Client: My target is a peptidyl-prolyl cis-trans isomerase from a flowering plant, and my binder is a nanobody. The site is mostly loops, with some strand and helix residues.

The target sequence is: MWASAEGGAPEVTLETSMGSFTVELYYKHAPRTCRNFIELSRRGYYDNVKFHRIIKDFIVQGGDPTGTGRGGESIYGAKFEDEIKRELKHTGAGILSMANAGPNTNGSQFFITLAPCPSLDGKHTIFGRVCRGMEIIKRLGSVQTDNNDRPIHDVKILRTSVKD

The starting nanobody is: QLQLVESGGGLVQAGGSMRLSCAASGSISDYTMGWHRQAPGKQRELVAAIYETSTDYDDSVKGRFTISRDNTKNTVYLQMNSLKVEDTAVYYCARIEDRLGGPDYWGQGTQVTVSS

Predicted structure:
């Protein structure tokens, strides 16, 4: 699939209660995953959705409209397959990747890395990266959490906007 | 109130094989099931996971361990071949709701000891 008429990778901006950040999507590496994320973003599926788990120096996780960590659906009506590419690894902060409950269990939940996470390689679909607003990701990663890594005060995606 | 009970552990010679079983008190067919292990002085780590027929494995056990399930018996298995001393650990069966956050139900564990 070629780039849009605007000549760039698709981007999604997430406006959060702590500021906005933008991810660029690797649609050539993970086309089904990117289609899912773009469409959910266009539908407002992530509006008012918590980042329900934040683990310092590891990840910021969200994308579950129930806020429990057990929910979230794909646009495909079912869990869908992983799109693992050998050349993509969790090598640093700001990598956008799919959360899951096991192999081929992708729904709507995603995470952004706060540091290198090599233990996640080969197990989670990498489908993008933070291209603007990494300071917002760092701010999210610094909030106070309870013993289950849940933010003590909710931090949320307020709205999303898709470019292309 | 799901209960998970592991069995099949014990002492085994390096290079040997062992099969672990995990009996569930309720249906597991719609869930991801996993085997984790905890070696002395280390954190508990995911070894293998299965959802329906899809499986994945930690790199340290690929090609040696096989996870499988029998949903009619509500049972998950771990076949461990070509065992190494470093595979010595307590092995736990678990139901996984969120791989990043860890399982929502754990078994009691079964000890596997691999002697040289």
């Amino acid at each position: 699939m070629w780039a849009s008429a605007e000549g760039g990778a698709p981007e999604v901006t997430l406006e959060t209660s702590m500021g906005s950040f933008t991810v660029e999507l690797y649609y050539k590496h993970a086309p089904r995953t990117c289609r899912n994320f773009i469409e959910l973003s266009r539908r407002g599926y992530y509006d008012n959705v918590k980042f329900h788990r934040i683990i310092k120096d590891f990840i910021v996780q969200g994308g579950d409209p129930t806020g429990t960590g057990r929910g979230g659906e794909s646009i495909y009506g079912a869990k869908f397959e992983d799109e693992i590419k050998r050349e993509l690894k969790h090598t640093g902060a700001g990598i956008l990747s799919m959360a899951n409950a096991g192999p081929n269990t992708n729904g709507s939940q995603f995470f952004i890395t706060l540091a290198p996470c090599p233990s996640l390689d080969g197990k989670h679909t990498i489908f993008g990266r933070v291209c603007r607003g990494m300071e917002i990701i760092k701010r999210l990663g610094s909030v106070q959490t309870d013993n289950n890594d849940r933010p003590i005060h909710d931090v949320k995606i307020l709205r999303t906007s898709v470019k292309d | 109130q799901l209960q998970l009970v592991e069995s099949g552990g014990g002492l085994v010679q390096a290079g040997g094989s062992m099969r672990l079983s995990c009996a569930a008190s309720g249906s597991i067919s719609d869930y991801t099931m996993g085997w984790h292990r905890q070696a002395p002085g280390k954190q508990r780590e995911l070894v293998a996971a299965i959802y329906e027929t899809s499986t994945d494995y930690d790199d340290s056990v690929k090609g040696r361990f096989t996870i499988s399930r029998d949903n009619t018996k509500n049972t998950v298995y771990l076949q461990m071949n070509s065992l190494k001393v470093e595979d010595t650990a307590v092995y736990y069966c678990a139901r996984i709701e969120d791989r990043l956050g860890g399982p929502d139900y754990w078994g009691q564990g079964t000890q596997v000891t691999v002697s040289s």

How do they meet?

Consultant: The nanobody's CDR1 and CDR2 lie along the target loop from A101 to T105. Its CDR3 reaches target R53 and a largely hydrophobic patch around target F111. Numbering is sequential along each chain and follows no antibody scheme. Every structure and change in binding discussed here is a computed prediction, with no measurement behind it.

Client: What does D98Y/D104K do in CDR3? Binder D98 forms a salt bridge with target R53 and a hydrogen bond to target Q61, while D104 has no lasting contact.

Consultant: Predicted binding is far weaker than for the starting design. The variant has no reliable placement on the target, so its contacts are unknown. The bulky ring or the shift toward positive charge could be responsible.

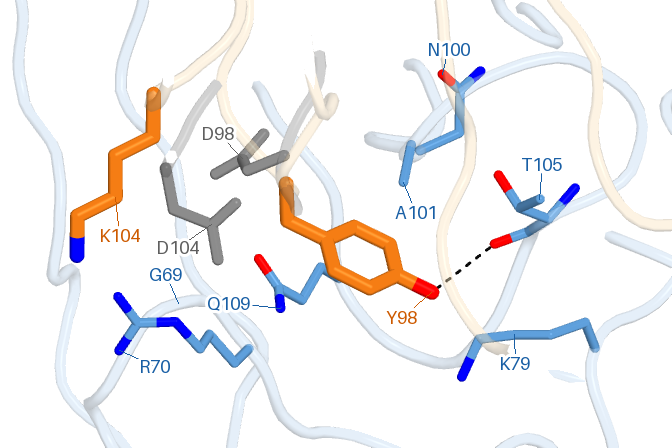
D98Y/D104K, with old side chains in gray, new ones in orange and target residues, including R70, N100 and A101, in blue. These views use one predicted model apiece and draw its polar contacts as dashes; the discussion ignores those that don't recur across predictions.

Client: And G101K? Binder G101 only grazes target R53.

Consultant: This variant is expected to be a much weaker binder, and its position is uncertain. With its present neighbours, CDR3 may have trouble accommodating a long, charged side chain there.

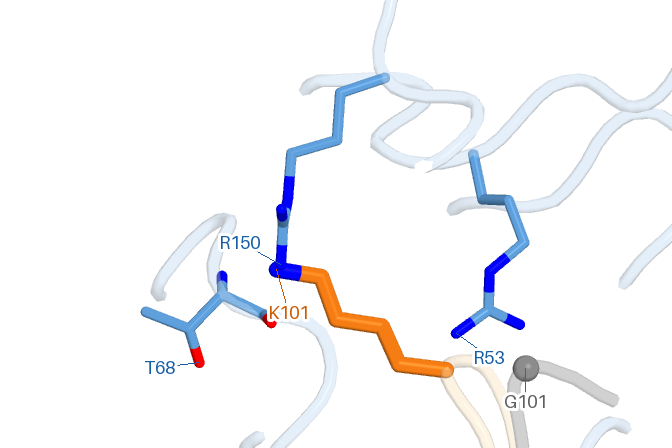
G101K overlaid on the starting pose, with target R53, T68 and R150.

Client: In CDR2, Y51 rests against target K79 and T105, and D56 against target P103. What about Y51N/D56L?

Consultant: It underperforms badly in silico, with no dependable binding mode. Asparagine gives up the ring's broad surface and leucine removes a charge, but this pair cannot separate the two effects.

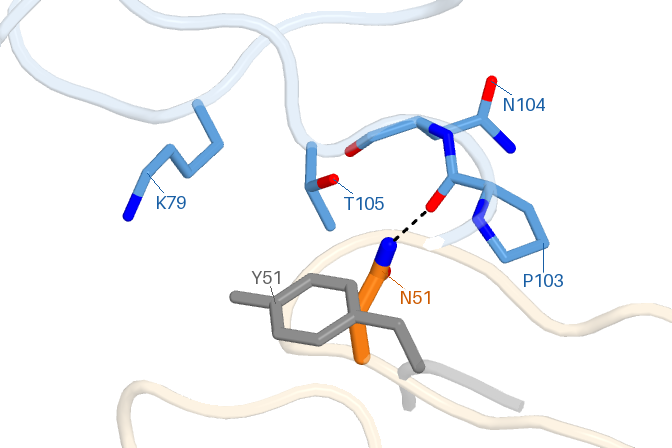
Y51N with target K79, P103, N104 and T105.

Client: How does E97M/L100E fare? Binder E97 touches target R70, and L100 nestles among target I59, A99, F111, L120 and H124.

Consultant: It is predicted to bind far more weakly, and no clear interface emerges. Burying a carboxylate among hydrophobic groups is costly, which makes L100E a plausible cause, though E97M may contribute.

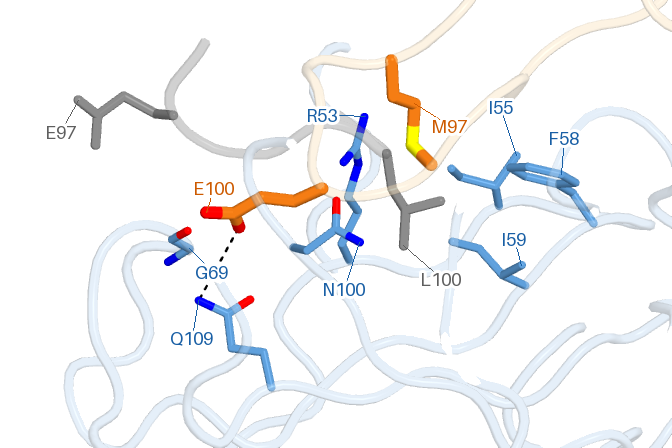
E97M/L100E with target residues including R53, F58 and I59.

Client: What if E97G alone removes the side chain that touches target R70?

Consultant: Predicted binding is much weaker, without a trustworthy pose. Glutamate may help through its attraction to arginine, or glycine may leave CDR3 too flexible.

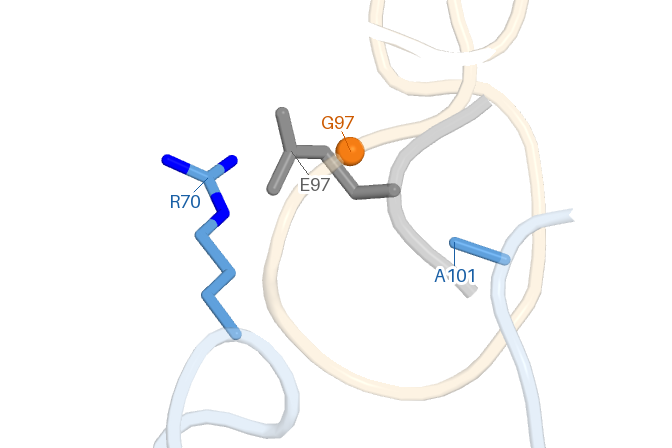
E97G superimposed on the starting pose, with target R70 and A101.

Client: Binder S54 sits against target P103 and N104 and hydrogen-bonds to the latter. What happens with S54T?

Consultant: The variant is expected to be a far weaker binder and cannot be placed with confidence. Threonine keeps the hydroxyl, so my inference is that its extra methyl crowds a close fit against the target loop.

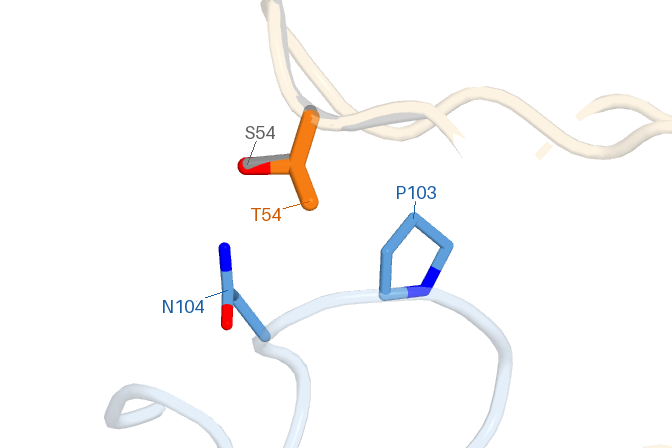
S54T laid over the starting pose, with target P103 and N104.

Client: And Y51L/G101A? These replace the ring against target K79 and T105 and the glycine that brushes target R53.

Consultant: It underperforms by a wide margin in silico, leaving its contacts unresolved. Leucine may be a poor substitute for a flat ring with a hydroxyl, or alanine may alter the CDR3 backbone.

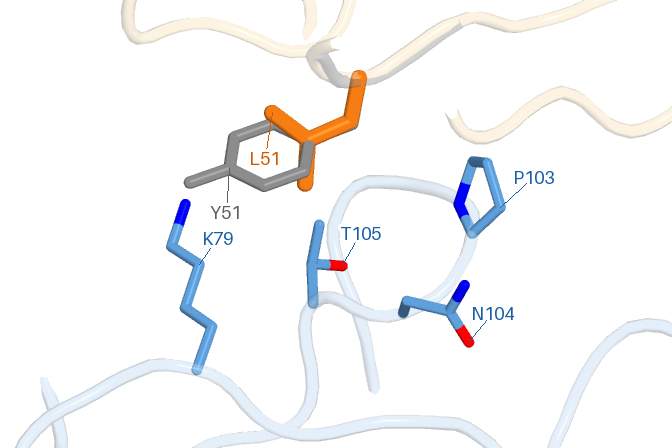
Y51L overlaid on the starting pose, with target K79, P103, N104 and T105.

Client: What about S54T/E97L, changing the serine bonded to target N104 and the glutamate beside target R70?

Consultant: This pair is predicted to bind much more weakly, with no settled orientation. S54T already does comparable damage alone, so all we learn about E97L is that it fails to compensate.

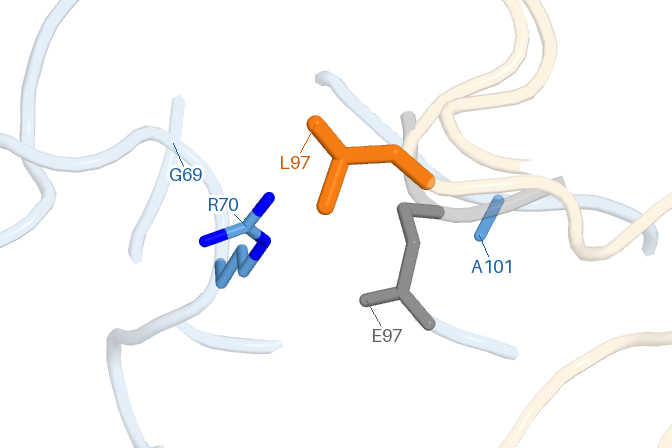
E97L with target G69, R70 and A101.

Client: Binder D104 makes no consistent contact with the target. How does D104L do?

Consultant: Its predicted binding is far weaker, and the complex is poorly defined. Direct contacts do not explain this; the aspartate might support the shape of CDR3.

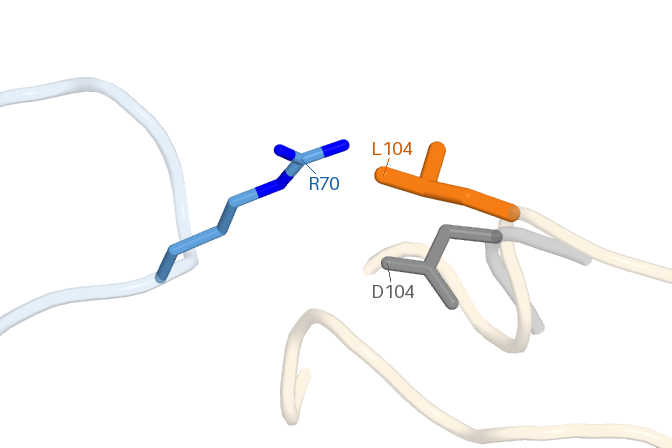
D104L superimposed on the starting pose, with target R70.

Client: What comes of Y51W/E97Y? The tyrosine lies on target K79 and T105, and the glutamate on target R70.

Consultant: It is expected to be a much weaker binder, and no credible pose shows where the new rings go. Both mutations add bulk, so crowding is possible at either position.

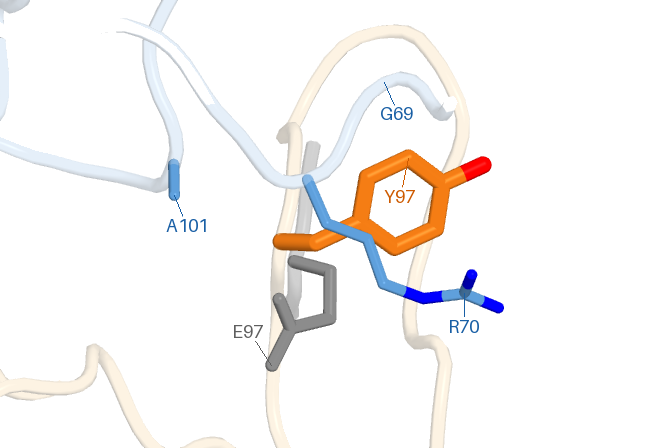
E97Y with target G69, R70 and A101.

Client: And T32G/L100E? In CDR1, T32 touches target A101 and G102 and hydrogen-bonds to the A101 backbone. Binder L100 occupies the hydrophobic patch.

Consultant: The variant strongly underperforms in silico and has no reliable interface. Both variants with L100E fit the idea that the patch disfavors charge, but neither isolates it, and glycine also removes the bonding hydroxyl of T32.

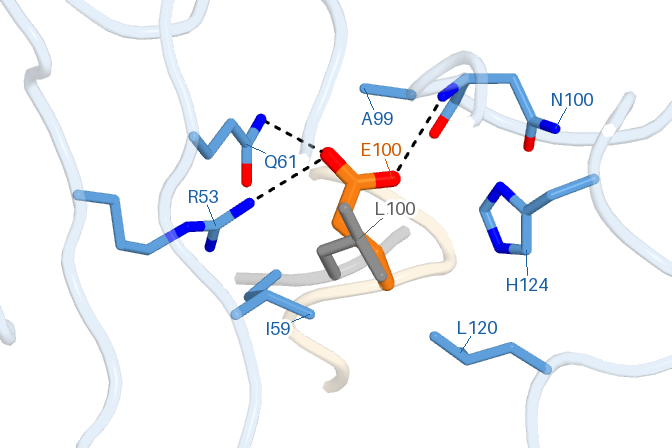
L100E with target residues including I59, A99, L120 and H124.

Client: The binder's own G102, in CDR3, has no persistent target contact. What does G102I do?

Consultant: It is predicted to bind far more weakly, with uncertain placement. No lost contact accounts for that. Perhaps the loop needs a backbone conformation that a branched residue resists.

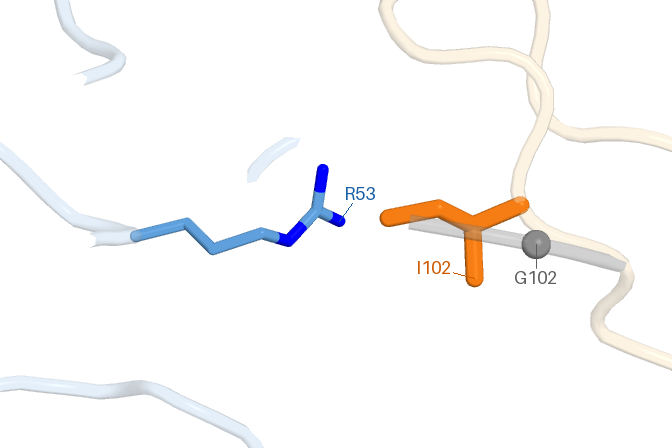
Binder G102I laid over the starting pose, with target R53.

Client: What about D56L by itself, where the aspartate meets target P103?

Consultant: Predicted binding is much weaker, and the new contacts cannot be read. This position may prefer a polar or charged group despite the neighbouring proline. D56L could also suffice to explain the Y51N/D56L result.

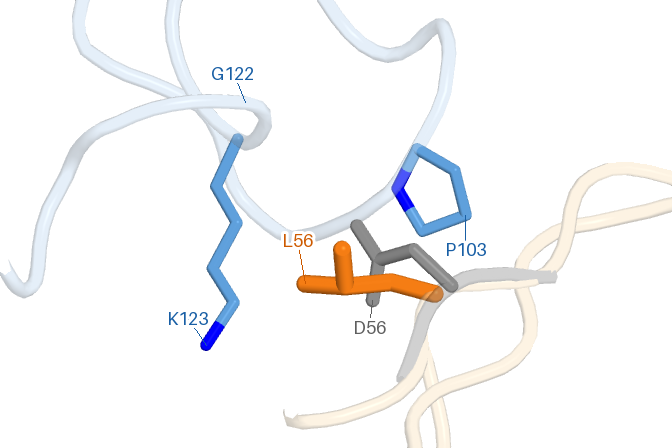
D56L overlaid on the starting pose, with target P103, G122 and K123.

Client: How does Y51W/D58Y compare? Binder Y51 leans on target K79 and T105, while D58, also in CDR2, has no stable target contact.

Consultant: It underperforms heavily in silico, again without a convincing pose, so the starting nanobody remains the best design so far. Tryptophan may be too large here, although it never appears without a second mutation.

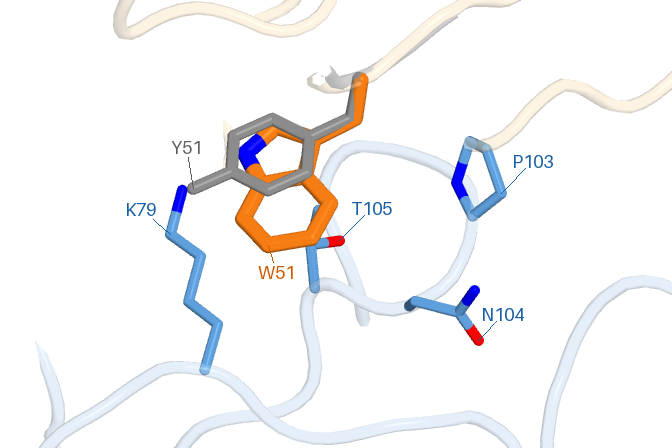
Y51W superimposed on the starting pose, with target K79, P103, N104 and T105.

Client: Binder R99 makes a backbone-to-backbone hydrogen bond with target N100 and touches target G102, K123 and H124. What happens with R99Y?

Consultant: It is predicted to bind more tightly and becomes the best design so far. Y99 keeps the backbone bond and lies against target N100, G102, P103 and K123. Binder Y51 gains a hydrogen bond to target K79 and contact with target P103. Some packing is lost: binder T32 with target A101, E97 with target R70, and L100 with target I59.

The ring probably suits the glycine and proline surface of the target loop, and removing a positive charge beside target K123 may also help.

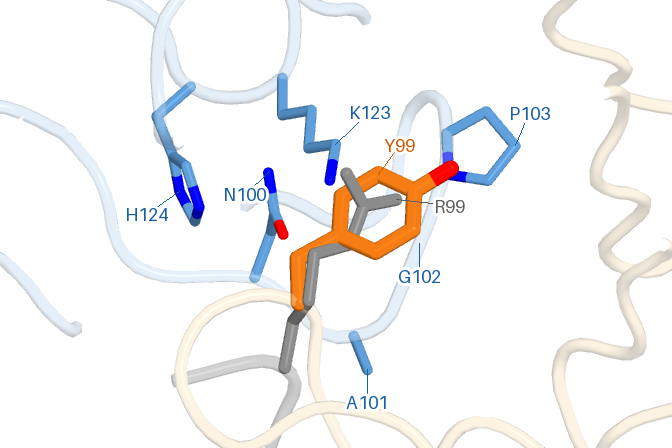
R99Y with target N100, A101, G102, P103, K123 and H124.

Client: With R99Y carried forward, what does D98S/G101K do? Binder D98 has its salt bridge to target R53, which G101 only skims.

Consultant: It outperforms the R99Y design in silico, and both mutations join the best design so far. S98 lightly touches target N100 and A101, while K101 lies against target R53 despite their like charges. Binder L100 regains target I59, and Y99 loses its backbone bond to target N100.

Trading a salt bridge for neighbouring positive charges does not readily explain a gain. The lysine's hydrocarbon stem and a reseated L100 may outweigh the cost. Since G101K alone is strongly unfavorable in the starting design, its effect seems to depend on S98, Y99 or both.

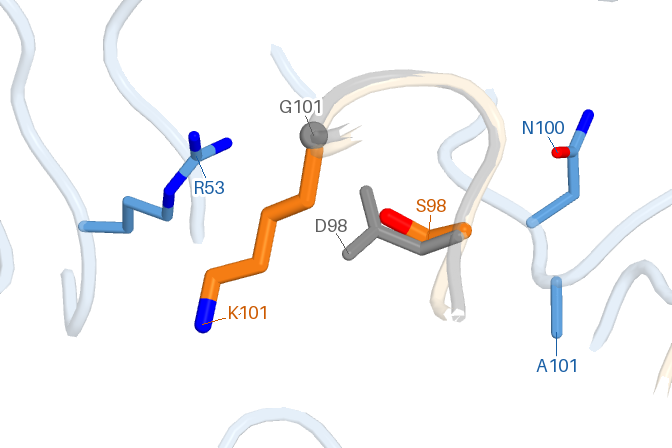
D98S/G101K with target R53, N100 and A101.

Client: From that design, what about E97G/K101G? Binder E97 now just brushes target A101, and K101 rests on target R53.

Consultant: The variant is expected to be a far weaker binder, with no dependable pose, so neither mutation is kept. Losing the lysine's packing may matter, but E97G is also damaging alone in the starting design. With so little target contact here, E97 may mainly help shape CDR3.

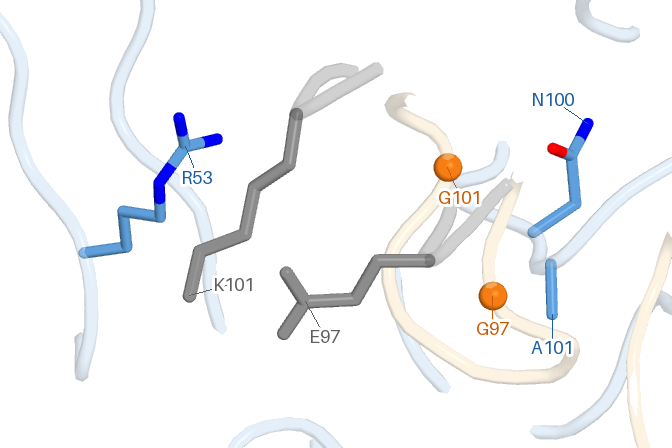
E97G/K101G overlaid on the preceding design's pose, with target R53, N100 and A101.

Client: Which design is best overall?

Consultant: It is D98S/R99Y/G101K, which has a confidently modelled interface and is predicted to bind far more tightly than the starting nanobody.

Its sequence is: QLQLVESGGGLVQAGGSMRLSCAASGSISDYTMGWHRQAPGKQRELVAAIYETSTDYDDSVKGRFTISRDNTKNTVYLQMNSLKVEDTAVYYCARIESYLKGPDYWGQGTQVTVSS

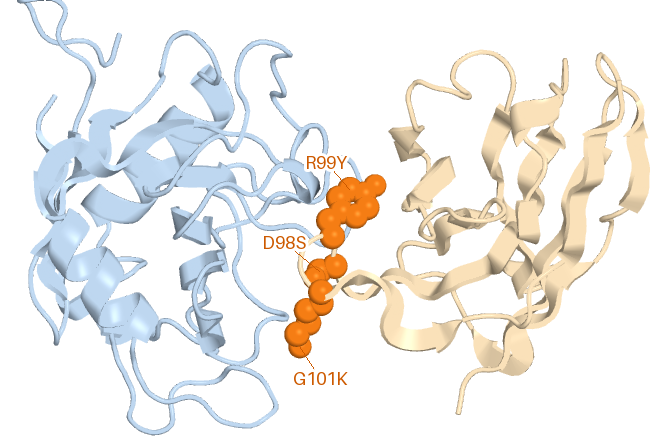
The whole final complex, with the target in pale blue, the binder in pale orange and the D98S/R99Y/G101K side chains as orange spheres.

Client: So what does this target want from a binder?

Consultant: The predictions favor a hydrophobic side chain, L100, in the patch formed by target I59, A99, F111, L120 and H124. Beside it, they favor an aromatic Y99 against the target loop from N100 to P103, the only gain traceable to a single mutation. With Y99 present, they prefer a small S98 and a long K101 together to the original salt bridge with target R53.

Along the target loop, the favored design keeps small hydroxyl residues at binder T32 and S54 for hydrogen bonds, the ring of Y51 against target K79, P103 and T105, and the acidic D56 beside target P103. Framework D59 forms a salt bridge with target R86, with binder K62 bringing a like charge nearby, though no variant tests either.

The predictions argue against threonine at binder position 54, leucine at 56, glycine at 97 and, less conclusively, a negative charge at 100 or replacing Y51. They also favor keeping binder G102 and D104, where large hydrophobic replacements sharply weaken predicted binding even though neither original residue steadily touches the target.